# Substitutions in a nanobody against a Pseudoalteromonas SpoVT-AbrB domain-containing protein

Target, the SpoVT-AbrB domain-containing protein: MFFKTTVWSSGKPNNITGAGFGIRIPKEIKENIFSEQWGHVLIKTNNHSFKVDITPGFWNKCNELRNPQIGLWLIENKLNHWKSGFPSEVGVEYLGSQDFKLTTI

Starting nanobody, numbered sequentially along the chain: QVQLQESGGGLVEAGGSLRLSCLGSGLFFSLSSTGWFRQAPGKEREFVASISRDGDSTNYADSVKGRFTISRDNAKNTVYLQMSSLKPEDTAVYYCAGLGRRNTIVWGQGTQVTVSS

A model of the two together, with the target as the first chain:
Amino acid sequence: MFFKTTVWSSGKPNNITGAGFGIRIPKEIKENIFSEQWGHVLIKTNNHSFKVDITPGFWNKCNELRNPQIGLWLIENKLNHWKSGFPSEVGVEYLGSQDFKLTTI
Amino acid sequence: QVQLQESGGGLVEAGGSLRLSCLGSGLFFSLSSTGWFRQAPGKEREFVASISRDGDSTNYADSVKGRFTISRDNAKNTVYLQMSSLKPEDTAVYYCAGLGRRNTIVWGQGTQVTVSS
């Protein structure tokens, strides 16, 4: 199951290490596909696979998956910069279980 | 604007086969992907299979790989789930789901599949 979403960044992301980057998970995707029993998800790209921890803040505050490896992938694909108010978009494919594929659009 | 209607559920013996159909109405082509979920009593709804709008990407839960096949016929606005080698563990309500604009999810009403031992 494939959806589009936007990149998140902190106020001061690191464009070398990927720290301070993430992807937003739409509310309906979170409520209908994610499980509160998950401690992490597995994010797959064309070249890498890595765990992203799910924190209580994901459920209680902001719907973002945050990880430096997401940030590195964004940098690699030139998605780490955008015009204010127009964040970069990414594709996400739900693969079943706790597995998601991250793709360029 | 999109409505999904499942059909083809029923009672079948273990080792048997069923084909589920998901008929889309309205703006069916606006769905970026369509798939199947299932929910057994007392359990969370779980992913079964999905297919992209153009049919070139499919995904399956590990528990159904090699036994279930998802396909689509865009001329008929229909997505199919061919289920083979059915097990009692496959007993559930099967829901068709589509992913629409602004990441909305459209759900069908569900069809019961019961696999007897």

Nothing here rests on measurement; every structure and every effect on binding is predicted.

## S32->H/S33->H/L99->P

Following S32->H/S33->H/L99->P, predicted binding is greatly reduced. In the starting design, the two CDR1 serines graze the target's first residues, while L99 in CDR3 packs against target F2 and F3. The mutant has no reliable docked structure. Bulky histidines could crowd the site, or proline could distort CDR3, but the causes cannot be separated. The starting design remains the parent.

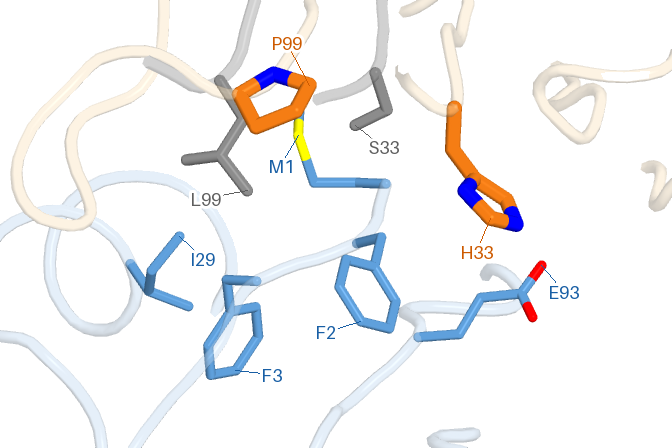
S33->H and L99->P near target M1, F2 and F3, with old side chains gray, new ones orange and target residues blue. The close-ups each come from a single predicted structure, whose polar contacts are dashed; only those that persist from model to model count as bonds in the text.

## S32->L/G100->S/R101->L

The parent is changed by S32->L/G100->S/R101->L, and the computed result is enhanced binding. CDR1 position 32 gives up a faint touch on target F2, and CDR3 positions 100 and 101 make no lasting target contact before or after. Binder T104 also stops packing on target E28. The contacts do not explain the gain, and no single substitution can be credited. All three are carried forward.

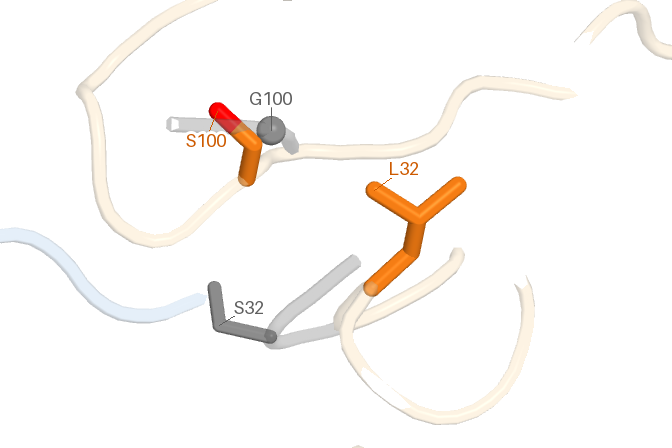
S32->L and G100->S, with the old binder laid onto the new pose and no target residue close enough to draw.

## N103->Y

Compared with the parent, the N103->Y mutant shows a large loss of predicted affinity. N103 in CDR3 hydrogen-bonds to the backbone of target K4 and packs on P26. Tyrosine keeps both interactions and also reaches target F3, E28 and I29, so the contacts alone do not account for the loss. The ring may fit here only at the cost of strain. N103 stays.

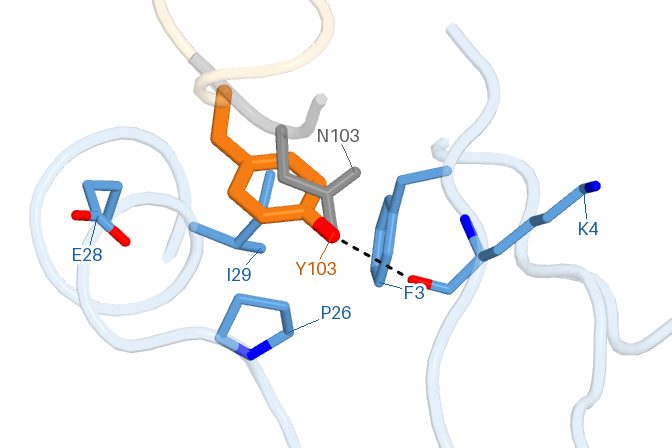
N103->Y among target F3, K4, P26, E28 and I29.

## S57->A

Once S57->A is made, the binder is expected to grip the target about as tightly as the parent does. This CDR2 serine hydrogen-bonds to target E93 in the starting design but only brushes it in the current parent, and alanine makes no persistent contact. The hydroxyl appears to contribute little. With nothing gained, the parent is retained.

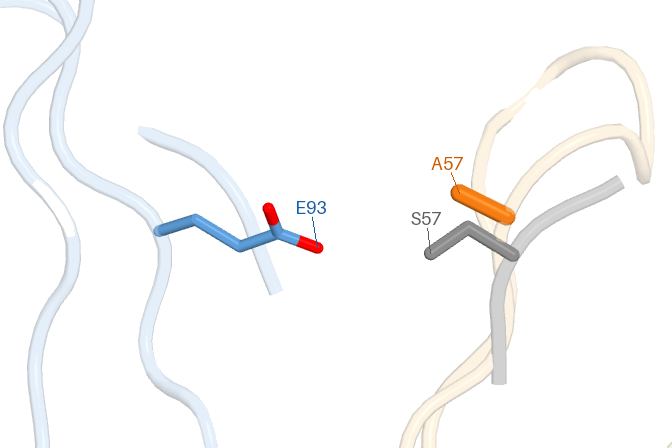
S57->A beside target E93.

## N59->D

With N59->D, modelled binding falls steeply. N59 in CDR2 hydrogen-bonds to target E93 and packs against L95, whereas the mutant cannot be placed on the target with confidence. Aspartate has nearly the same shape as asparagine, but it lacks the amide donor and would bring a negative charge up to the glutamate. That mismatch is the likely cause, and N59 is kept.

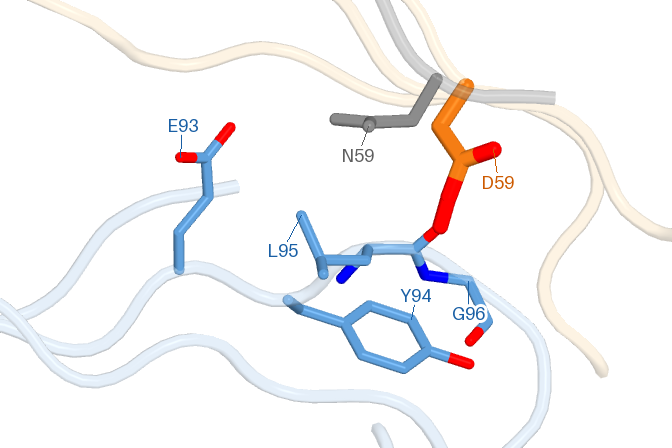
N59->D beside target E93, Y94, L95 and G96.

## N59->P/A97->S/N103->Q

The next mutant carries N59->P/A97->S/N103->Q, and its predicted binding is impaired. P59 still packs on target L95 but cannot donate a hydrogen bond to E93. In CDR3, S97 skims target M1 just as alanine does. Q103 preserves the bond to the target K4 backbone but packs on K4 in place of P26, and binder L99 loses contact with target F2. Any of these losses could contribute, and none of the substitutions is adopted.

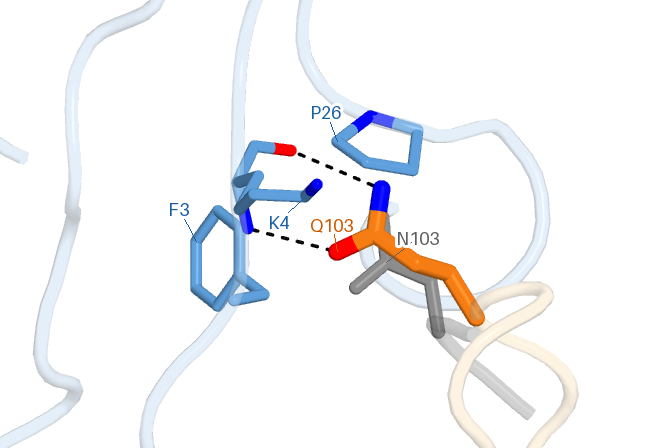
N103->Q near target F3, K4 and P26.

## S57->T/G98->S/L99->R

Relative to the parent, S57->T/G98->S/L99->R brings a large drop in computed affinity. S57 and the CDR3 residue G98 only graze target E93 and M1, respectively, but L99 now sits against target M1, F2, F3 and I29. No dependable binding mode emerges for the mutant. A charged arginine in that hydrophobic cluster is a plausible cause, although it is not tested alone. The parent stands.

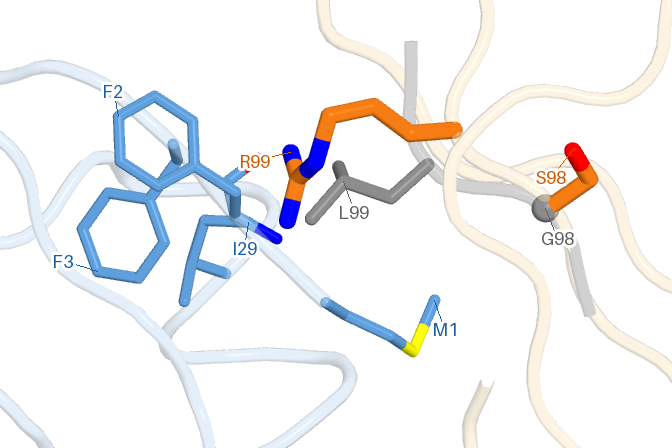
L99->R and G98->S near target M1, F2, F3 and I29, with the mutant laid onto the parent's pose.

## F28->G

After F28->G, the binder is predicted to hold the target more tightly than the parent does. Neither phenylalanine nor glycine at this CDR1 position stays in contact with the target. Elsewhere, framework residue F37 gains packing against target Y94. The effect therefore seems indirect, perhaps because a more flexible CDR1 lets the nanobody settle differently. This mutant becomes the parent.

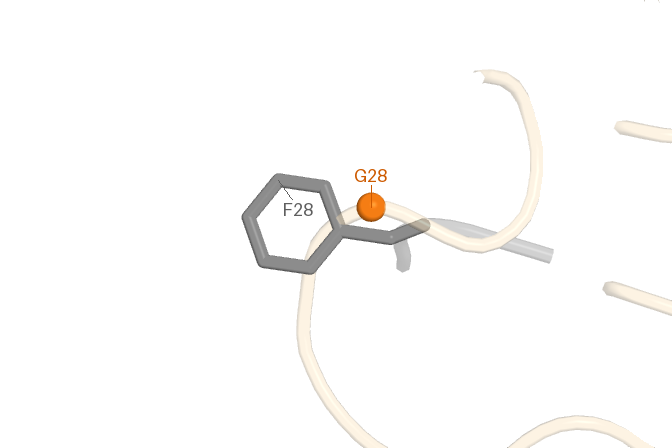
F28->G, with no target residue near enough to draw.

## G35->A/S50->T/N59->D

Following G35->A/S50->T/N59->D, expected binding is sharply reduced. G35 in CDR1 lightly touches target M1, S50 in CDR2 packs on M1 and hydrogen-bonds to its backbone, and N59 engages target E93 and L95. The mutant's placement is uncertain. N59->D is already very damaging by itself in an earlier parent, so this result says little about the methyl groups added at 35 and 50. All three are discarded.

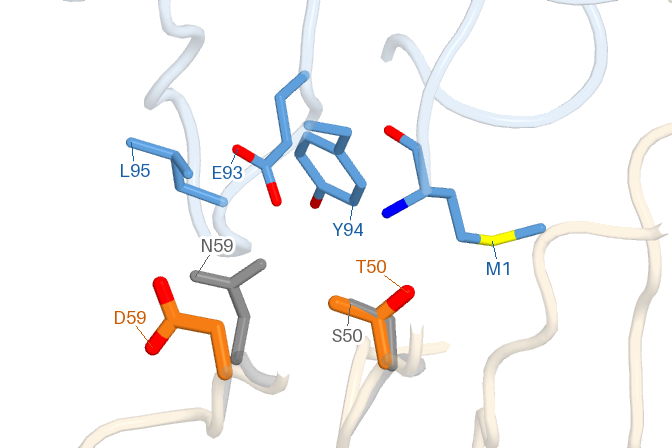
N59->D and S50->T near target M1, E93, Y94 and L95, with the mutant laid onto the parent's pose.

## N103->D

The binder is changed by N103->D, and a severe impairment of binding is predicted. Aspartate still packs on target P26 but loses the hydrogen bond to the K4 backbone. A bond gained between framework R45 and target N32 does not compensate. The site may need a neutral donor, although tyrosine keeps the K4 bond and also fares badly, so size or geometry probably matters too. Asparagine is retained.

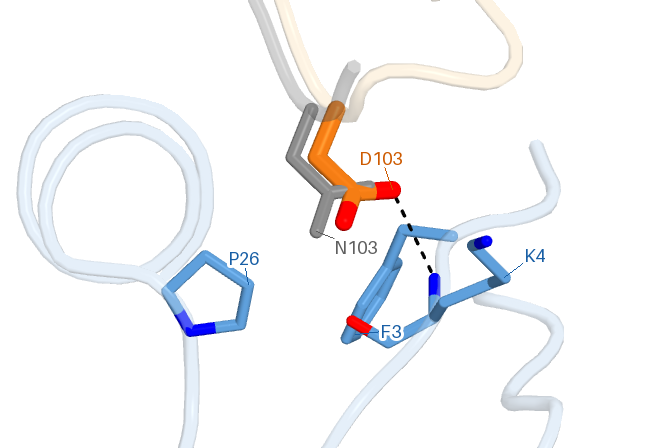
N103->D near target F3, K4 and P26.

## S33->D

In comparison to the parent, the binder carrying S33->D shows a gain in modelled affinity. In this parent, S33 of CDR1 hydrogen-bonds to the backbone of target F2. Aspartate maintains a bond there and adds packing on M1, and its carboxylate may be a stronger acceptor for a backbone NH than the serine hydroxyl. The gain comes even though framework F47 loses its packing on target L95 and binder S50 loses its bond to the M1 backbone. D33 is carried forward.

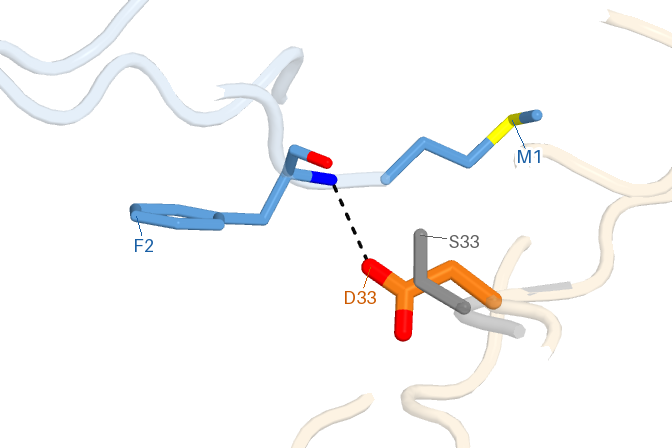
S33->D against target M1 and F2.

## G35->L

Once G35->L is made, the binder is expected to grip the target far more loosely than the parent does. Leucine turns the glycine's marginal contact with target M1 into real packing, but binder F37 loses its own contact with that methionine. The likely reading is that glycine leaves room for M1, and a large side chain pushes it out of place. G35 stays.

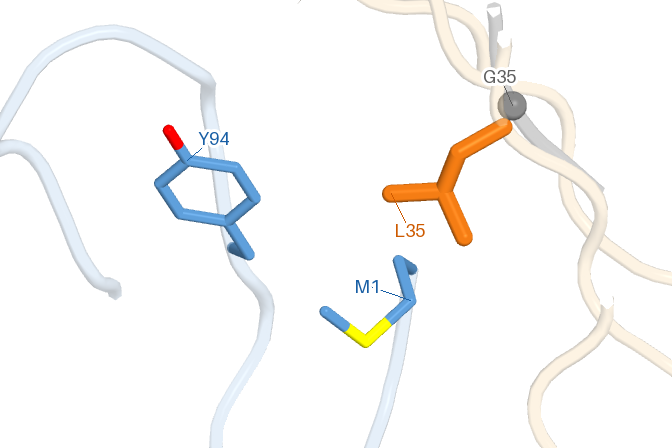
G35->L near target M1 and Y94.

## S50->R

With S50->R, predicted binding is much weaker. The small CDR2 serine packs against target M1, and the arginine mutant yields no trustworthy complex. Although target E93 is nearby and could in principle form a salt bridge, a long, charged side chain probably cannot fit beside the methionine. The parent is unchanged.

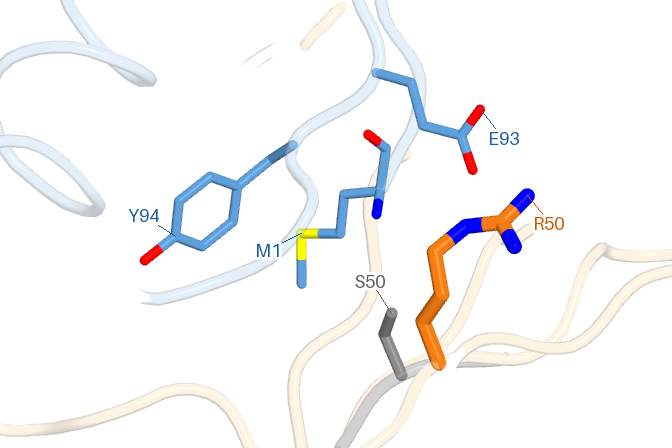
S50->R near target M1, E93 and Y94.

## L99->Y

The substitution L99->Y is computed to impair binding heavily. Leucine packs on target M1, F2 and I29, while the tyrosine mutant finds no well-defined position on the target. A longer, rigid ring with a polar tip may suit this hydrophobic patch less well than a compact aliphatic group. That reading agrees with the losses in the mutants containing proline or arginine here, though both carry other substitutions. L99 is kept.

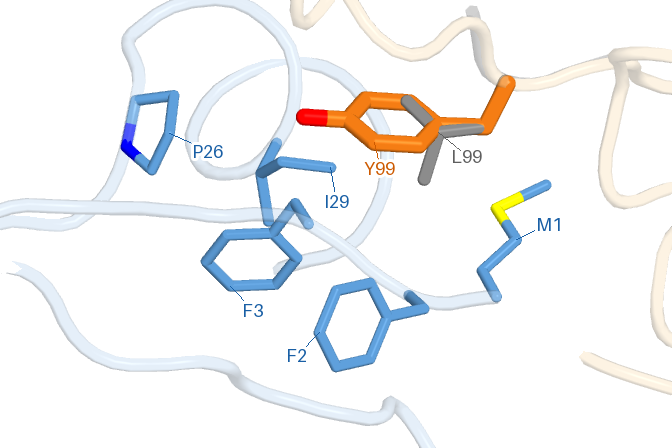
L99->Y among target M1, F2, F3, P26 and I29.

## A97->R/G98->H/N103->H

Set against the parent, the A97->R/G98->H/N103->H mutant shows a major loss of predicted affinity. A97 and G98 lie just within reach of target M1, and N103 contacts the target K4 backbone and P26. How the mutant would dock is unresolved. These CDR3 substitutions both add bulk near M1 and replace a sensitive asparagine, so the loss cannot be assigned to any one of them. None is carried forward.

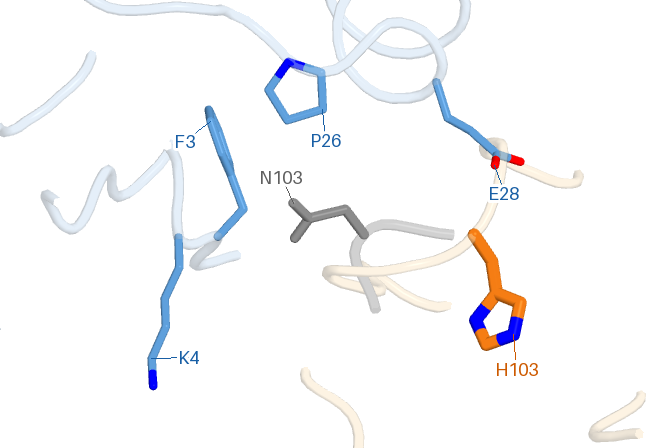
N103->H near target F3, K4, P26 and E28, with the mutant laid onto the parent's pose.

## I105->H

After I105->H, the binder is predicted to hold the target much more loosely than the parent does. I105 in CDR3 packs along a target helix, touching E28, I29, N32 and I33, and its backbone hydrogen-bonds to E28. The mutant gives no convincing bound structure. A flat, polar imidazole is probably a poor substitute for a branched hydrocarbon against the target's isoleucines. I105 is retained.

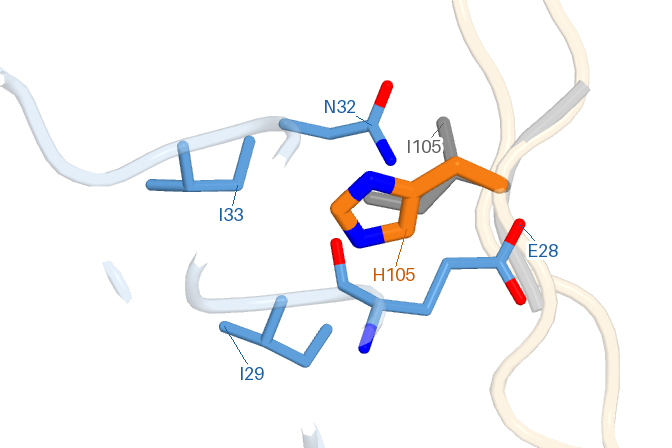
I105->H against target E28, I29, N32 and I33, with the mutant laid onto the parent's pose.

## The resulting design and the target's preferences

The best design carries F28->G/S32->L/S33->D/G100->S/R101->L. It is predicted to bind far better than the starting nanobody, with a confidently modelled interface.

Final sequence: QVQLQESGGGLVEAGGSLRLSCLGSGLGFSLLDTGWFRQAPGKEREFVASISRDGDSTNYADSVKGRFTISRDNAKNTVYLQMSSLKPEDTAVYYCAGLSLRNTIVWGQGTQVTVSS

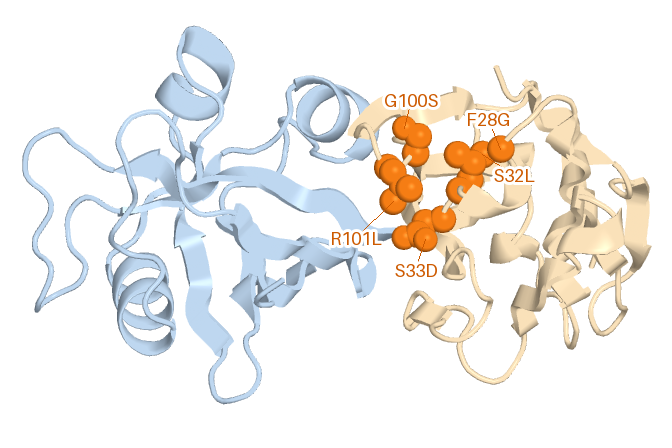
The whole final complex, with the target pale blue, the binder pale orange and side chains that differ from the start as orange spheres.

The predictions favor aliphatic side chains at binder positions 99 and 105: leucine against target M1, F2 and I29, and isoleucine along the helix from E28 to I33. Around target M1 they favor small residues, glycine at 35 and serine at 50, with aspartate at 33 bonding to the F2 backbone. They also favor asparagine at 59, facing target E93, and at 103, facing the K4 backbone. The hydroxyl at 57 appears dispensable.

The framework supplies the rest of the modelled interface, although these residues are never varied. Binder F37 packs on target M1, I33 and Y94, and F47 on Y94 and G96, while E44 and W107 hydrogen-bond to target S35 and N32, respectively. Positions away from the interface also deserve attention, since the retained substitutions at 28, 32, 100 and 101 make no stable target contact.

The predictions argue against bulk at 35 or 50, aspartate at 59 or 103, and rings at 99, 103 or 105, even where a larger side chain would touch more of the target.